A nanobody against a DUF721 domain protein

The target was a DUF721 domain-containing protein from Candidatus Marinimicrobia. Its binding site was mostly helical, with hydrophobic side chains lying among charged ones. All structures and outcomes here came from computer prediction, and none was measured.

Target sequence: MMKSIKGPLTALLTRLTGPRALIEHEAFHKWREVVGEKIAAVTEPEKIVSGVLYVRVRDHVWRNELMMMSGELVERYRSLMGETVVKKIKFI

Starting nanobody: QVQLQESGGGLVQAGGSLRLSCAASRSLSLSFAMNWYRQPPGMQRELVATIIGLRITEYADSVKGRFTISRDRARNTVYLQMNSLKPEDTGVYYCNANNVLGSSSSRDEYWGQGTQVTVSS

The predicted pose of the binder on its target:
């Protein structure tokens, strides 16, 4: 019987890339849960680098309004994940 | 707990104007969309206007060009300027606040008590 290699590969990647990369990947995929359907429809998370989440926004009015909400969004990430993973959100 | 209180309704002749106000008992974050609904006599409540943040606005087709929603953060107040009023605009107007972020609970939505607008021909 062939064992799944998913578990051992994940463990190896964690040792090589660190647990920070895996938890940042989780944070990246929680965007819709954090912001709700209305905001998710006009945004697209692009990348996360060293705790900074970069989010593409379709128009400048929405980008400005989201920038004003960014402190609340960072707090919702912390509440959802139980620790500080997303330190700042940049809207591009 | 937030209380929303509408004012500014009344009786007005067709073609006239009214300005409704909705005062919040304390500051609401910009993540709260502020909405105006209306309930015409014998009909279901319908959405009239929405403002998200300070500048993102949406209107029912029946009021576009005649109604304007605005928000004053310093006064914790939302306004509905209603111009070129028609008898069809008659109804009870309700203020509503709902949080657009990704959780939903009774503490994420508030309703005012309503204010009557009557437009005579």
């Amino acid at each position: 019987m062939m064992k799944s290699i998913k578990g051992p590969l994940t463990a190896l990647l964690t040792r090589l890339t660190g647990p920070r990369a895996l938890i940042e990947h989780e944070a990246f995929h929680k965007w819709r849960e954090v912001v709700g359907e209305k905001i998710a429809a006009v945004t697209e998370p692009e990348k996360i680098v060293s705790g900074v989440l970069y989010v593409r926004v379709r128009d400048h009015v929405w980008r400005n309004e989201l920038m004003m909400m960014s402190g609340e969004l960072v707090e919702r990430y912390r509440s959802l994940m139980g620790e500080t993973v997303v330190k700042k959100i940049k809207f591009i | 707990q937030v209380q929303l209180q509408e004012s500014g309704g009344g009786l007005v002749q067709a073609g006239g104007s009214l300005r409704l106000s909705c005062a919040a008992s304390r500051s609401l974050s910009l993540s709260f969309a502020m909405n105006w609904y209306r309930q015409p006599p014998g009909m279901q409540r319908e959405l009239v206007a929405t403002i998200i943040g300070l500048r993102i606005t949406e209107y029912a087709d029946s009021v576009k060009g005649r109604f304007t929603i605005s928000r004053d953060r310093a006064r914790n107040t939302v306004y509905l300027q209603m111009n070129s009023l028609k008898p069809e605009d008659t109804g009870v107007y309700y203020c509503n606040a709902n949080n657009v972020l990704g959780s939903s609970s009774s503490r994420d939505e508030y309703w005012g008590q309503g204010t009557q607008v009557t437009v005579s021909s």

Numbering runs sequentially along each chain, without an antibody numbering scheme. In the starting model, the binder's CDR1 loop met target Met68 and Glu72, CDR2 met Lys38, Trp62 and Glu65, and CDR3 met Val34, Val35, Ile39, Glu72, Leu73 and Arg76. Each round made mutations in the binder and compared the result with the reference, the best design up to then.

Round 1. Leucine 101 to arginine replaced a CDR3 side chain nestled against target Val35, Glu72, Leu73 and Arg76. The computed binding was weaker, and no reliable pose emerged. A positive charge probably suited neither the hydrophobic valine and leucine nor the nearby Arg76.

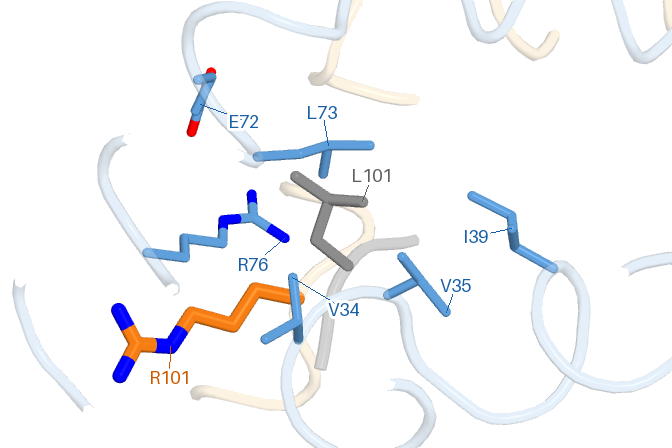
Leucine 101 to arginine near target Val35, Glu72, Leu73 and Arg76, with the old side chain gray, the new one orange and target residues blue. Dashes in these pictures mark polar contacts in a single prediction; a bond that most other predictions lack is treated as absent in the text.

Round 2. Glycine 102 to glutamine altered a CDR3 residue whose backbone hydrogen-bonded to that of target Val34. Per the model, binding moved downward, and the pose became uncertain. Glycine may have allowed a close approach or a backbone bend that a side chain made costly.

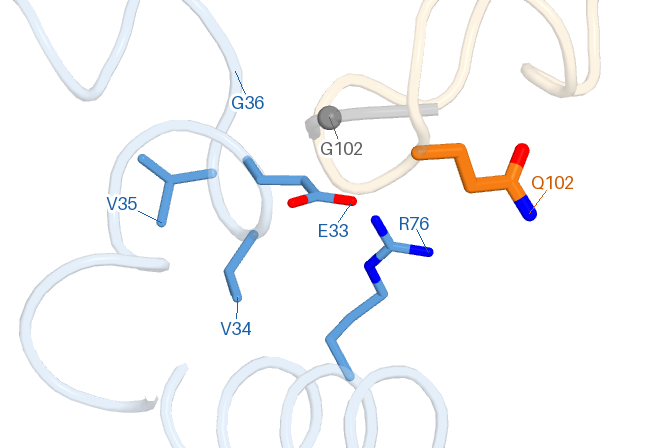
Glycine 102 to glutamine beside target Val34, Val35 and Arg76.

Round 3. Arginine 55 to methionine in CDR2 came with leucine 101 to tyrosine and glycine 102 to threonine. Arg55 had only brushed target Val61, Asn64 and Glu65, while Leu101 filled the Val35/Leu73 patch and Gly102 bonded to Val34. The combination was predicted to be strongly unfavorable. With no dependable pose, the loss could not be assigned to any one mutation.

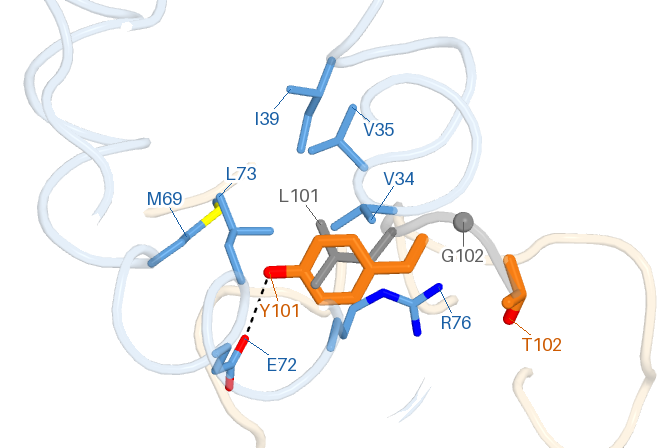
Leucine 101 to tyrosine and glycine 102 to threonine near target Val34, Val35, Leu73 and Arg76.

Round 4. Glycine 102 to isoleucine put a branched, nonpolar side chain at the backbone contact with target Val34. Expected affinity was lower, and the binder could not be placed with confidence. Since polar glutamine had also lost ground, bulk or backbone freedom seemed to matter more than polarity.

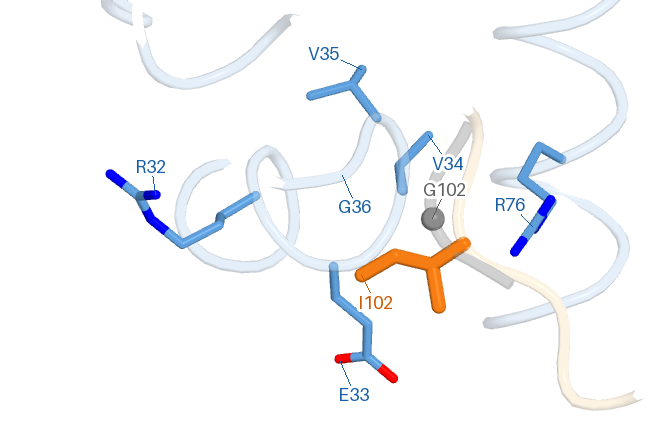
Glycine 102 to isoleucine beside target Glu33, Val34 and Val35.

Round 5. Glycine 53 to tyrosine enlarged a CDR2 residue that had grazed target Glu65. The computed binding was much weaker, without a trustworthy pose. There was probably too little room for an aromatic ring between loop and helix.

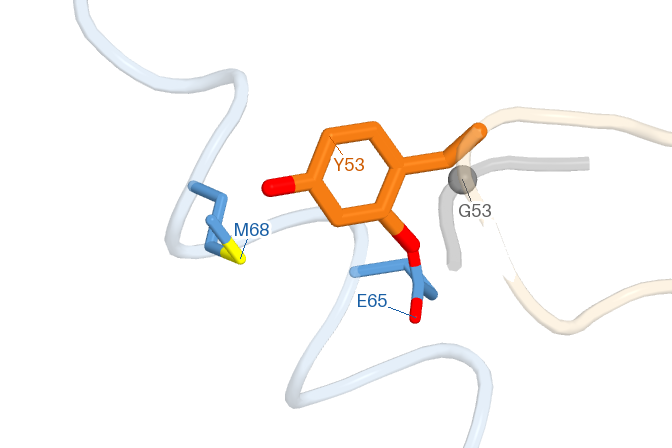
Glycine 53 to tyrosine near target Glu65 and Met68.

Round 6. Leucine 54 to histidine changed a CDR2 residue whose backbone hydrogen-bonded to target Glu65. Modelled binding moved neither up nor down, so leucine stayed. Histidine kept the bond, suggesting that the main chain mattered more here than the side chain.

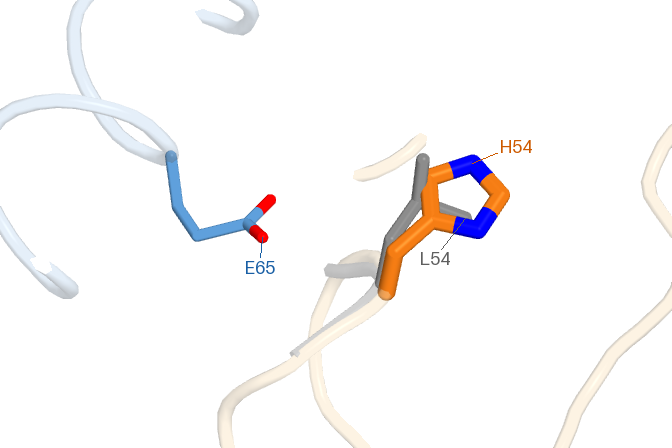
Leucine 54 to histidine beside target Glu65.

Round 7. Glycine 53 to aspartate, arginine 55 to isoleucine and glycine 102 to leucine were made together. The first two sites had lightly touched the target around Glu65, and the third had bonded to Val34. The predicted effect was very unfavorable, and the pose was unresolved. Aspartate could have repelled Glu65, but its contribution could not be separated from the others.

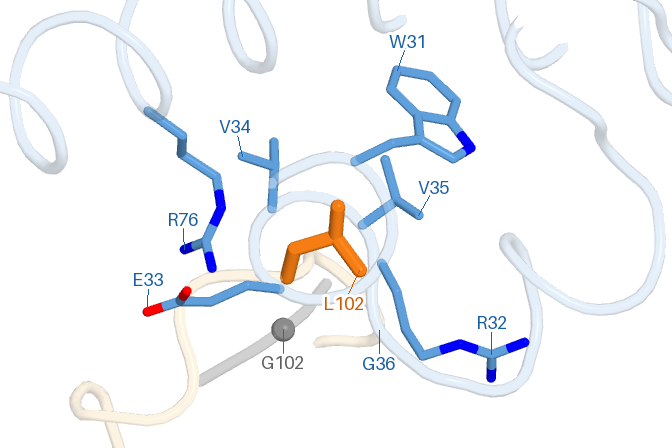
Glycine 102 to leucine, laid onto the reference pose near target Glu33, Val34 and Val35.

Round 8. Arginine 55 to glutamine, glutamate 58 to glutamine and glycine 102 to asparagine were combined. Arg55 had skirted target Glu65, Glu58 in CDR2 had formed a salt bridge with Lys38, and Gly102 had bonded to Val34. Expected affinity fell sharply, with no convincing pose. Neutral glutamine cannot form a salt bridge, though any of the mutations might have been responsible.

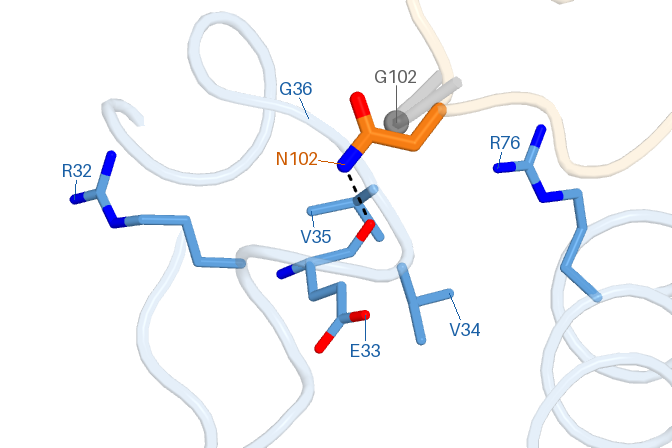
Glycine 102 to asparagine beside target Val34, Val35 and Arg76.

Round 9. Serine 103 to arginine lengthened a CDR3 side chain in marginal contact with target Arg76. The computed binding was essentially unaltered, and the mutation was not kept. Arginine only grazed target Glu33 and Arg76, apparently finding no firm partner, while binder Leu54 picked up contact with Met68.

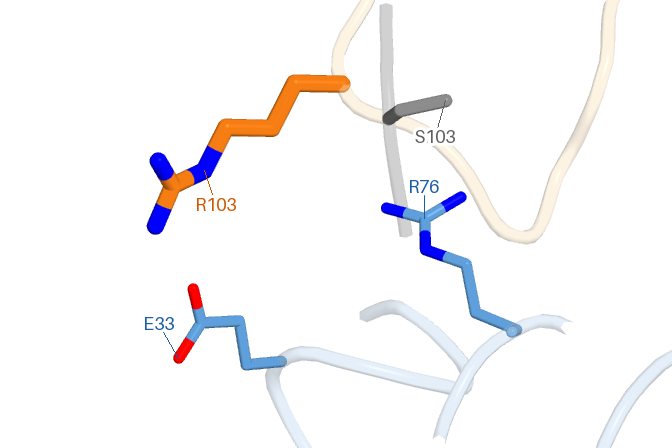
Serine 103 to arginine near target Glu33 and Arg76.

Round 10. Glycine 102 to tyrosine added a ring at the backbone link to target Val34. Per the model, binding declined. Yet the link survived, the ring rested against target Arg76 and Leu80, and binder Asp108 gained a salt bridge to Arg76. These contacts did not explain the loss, which may have reflected strain in the loop.

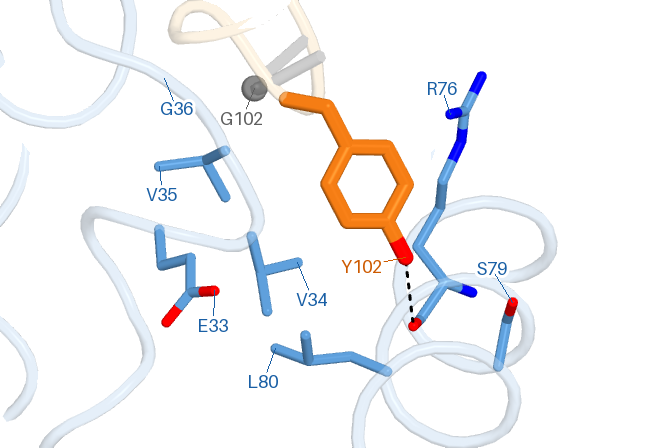
Glycine 102 to tyrosine among target Val34, Arg76 and Leu80.

Round 11. Arginine 55 to tryptophan replaced a residue in loose contact with target Val61, Asn64 and Glu65. It was predicted to be highly unfavorable, and no credible pose was found. The sparse original contacts gave little warning of this, but a flexible, positive side chain may have been useful near acidic Glu65.

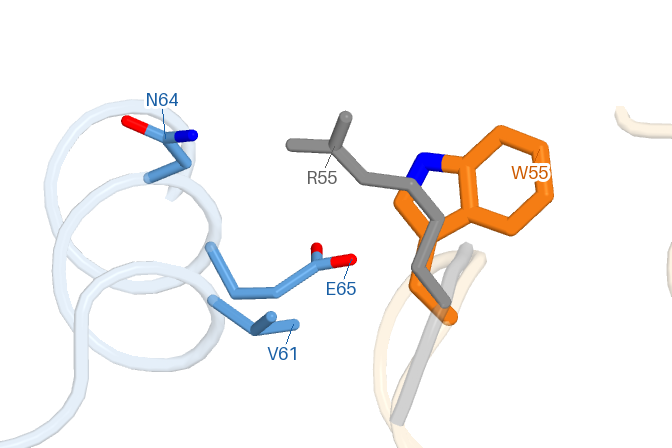
Arginine 55 to tryptophan near target Val61, Asn64 and Glu65.

Round 12. Isoleucine 56 to proline changed a CDR2 side chain lying against target Trp62 and Glu65. Expected affinity was far lower, and the binder's placement was uncertain. Proline probably covered the tryptophan less well and may have distorted the loop.

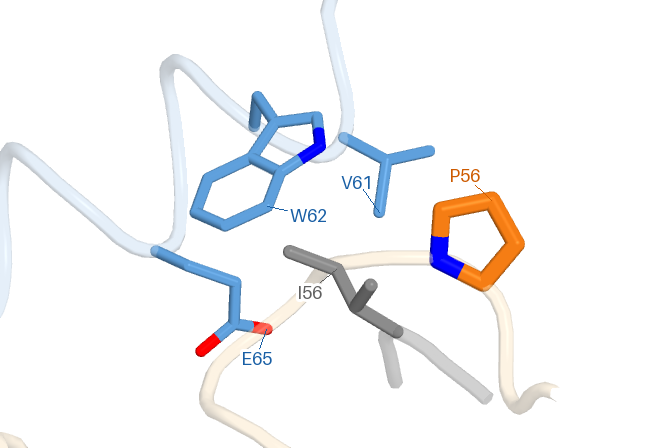
Isoleucine 56 to proline, laid onto the reference pose by target Val61, Trp62 and Glu65.

Round 13. Serine 29 to glycine removed a CDR1 side chain from a position hydrogen-bonded to target Glu72. The computed binding was tighter, and this design became the reference. Gly29 hardly reached Glu72, but the backbone of binder Leu30 now bonded to it, and Ile56 gained contact with target Val61. Added flexibility may have let the binder settle more comfortably.

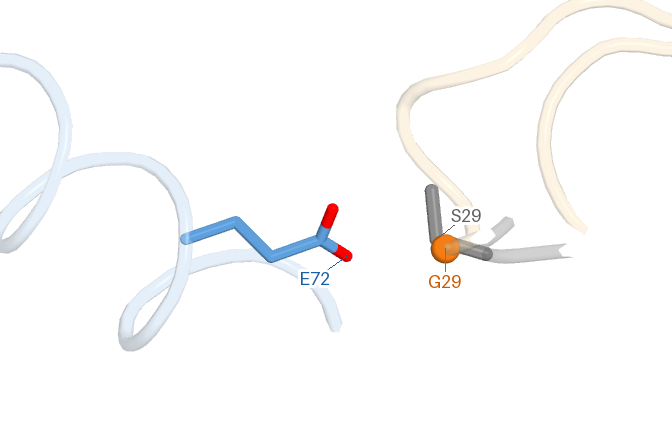
Serine 29 to glycine beside target Glu72.

Round 14. Glycine 53 to serine added a small polar side chain where CDR2 skimmed target Glu65. Modelled binding moved upward, and the mutation joined Gly29 in the reference. Ser53 lay against Glu65 and hydrogen-bonded to it, while binder Ser31 and Leu54 gained contacts with target Met69 and Met68, respectively. Serine was apparently small enough to fit where tyrosine had not, and its hydroxyl suited a carboxylate.

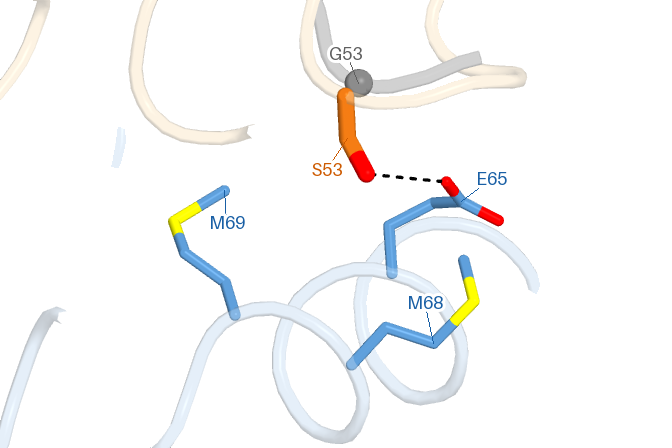
Glycine 53 to serine near target Glu65, Met68 and Met69.

Round 15. Serine 31 to aspartate came with leucine 101 to proline and serine 103 to alanine. Ser31 in CDR1 had hydrogen-bonded to target Glu72 and touched Met69, Leu101 had covered Val35, Leu73 and Arg76, and Ser103 had brushed Glu33 and Arg76. The prediction was strongly unfavorable and gave no reliable pose. Repulsion from Glu72 and loss of the leucine's packing were both plausible causes, but neither was isolated.

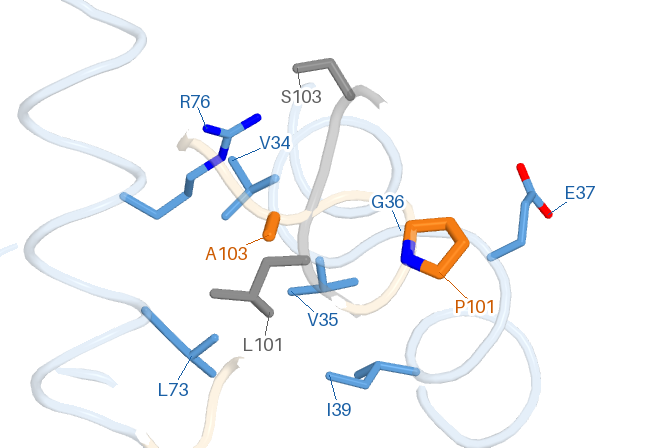
Leucine 101 to proline and serine 103 to alanine, laid onto the reference pose near target Val35, Leu73 and Arg76.

Round 16. Serine 103 to tyrosine enlarged the residue loosely touching target Glu33 and Arg76. Expected affinity was about unchanged, so the reference stood. Tyr103 reached target Leu80, and binder Gly102 gained a backbone hydrogen bond to Arg76. The position seemed to have room for large side chains without profiting from size alone.

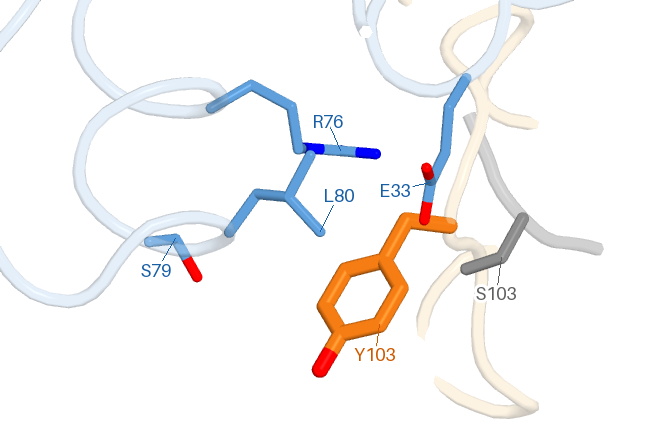
Serine 103 to tyrosine near target Glu33, Arg76 and Leu80.

Round 17. Serine 103 to tyrosine was combined with serine 104 to proline and aspartate 108 to proline, all in CDR3. Ser103 had grazed target Glu33 and Arg76, and the other two had no persistent target contact. The computed binding was tighter, and all three mutations were kept. The Tyr103 backbone hydrogen-bonded to the backbones of target Glu33 and Val34 and also to Arg76, while the residue leaned on Ser79 and Leu80. Pro104 sat against Arg76, Leu101 regained contact with Glu72, and Pro108 stayed clear of the target. In CDR1, Leu30 and Ser31 lost their backbone bonds to Glu72, and Ser31 left Met69. Because tyrosine alone had been neutral, one or both prolines probably helped, perhaps by stiffening the loop in a suitable shape.

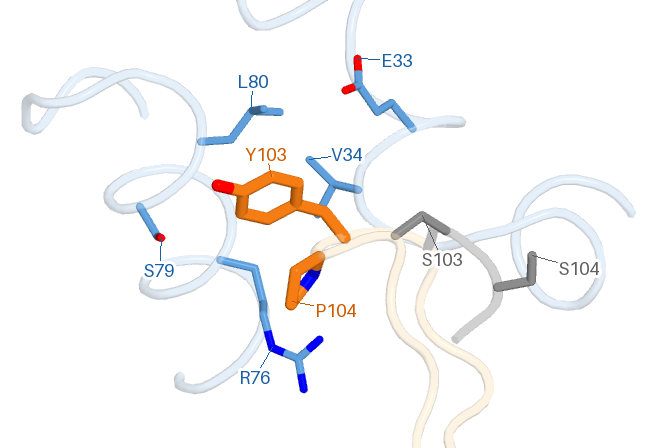
Serine 103 to tyrosine and serine 104 to proline near target Glu33, Val34, Arg76, Ser79 and Leu80, with the old binder laid onto the new pose.

The round 17 design was the best overall, carrying Gly29, Ser53, Tyr103, Pro104 and Pro108. Its interface was modelled with confidence, and its predicted binding was far stronger than at the start.

Final nanobody: QVQLQESGGGLVQAGGSLRLSCAASRSLGLSFAMNWYRQPPGMQRELVATIISLRITEYADSVKGRFTISRDRARNTVYLQMNSLKPEDTGVYYCNANNVLGYPSSRPEYWGQGTQVTVSS

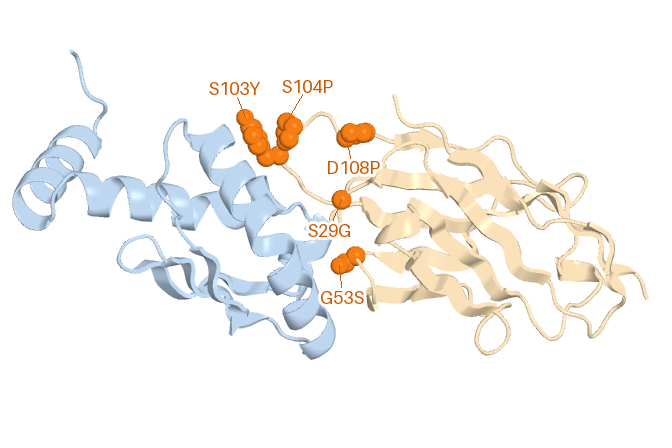
The final complex, with the target pale blue, the binder pale orange and side chains that differ from the start as orange spheres.

The predictions favored a binder that covered the target's hydrophobic patches and offered hydrogen bonds to its acidic residues and exposed backbone. In CDR3, that meant leucine at 101 against target Val35 and Leu73, glycine at 102 beside Val34, and Tyr103 reaching Leu80 when accompanied by prolines at 104 and 108. In CDR2, it meant a small hydroxyl side chain at 53 and a retained Arg55 near target Glu65, with hydrophobic Ile52 and Ile56 against Trp62. Glu58 kept its salt bridge to target Lys38, though it was never tested alone. In CDR1, the models preferred glycine at 29, with Leu30 on target Met68 and Ser31 bonded to Glu72. They disfavored every side chain tried at 102, arginine at 101, aromatic bulk at 53 or 55, and proline at 56.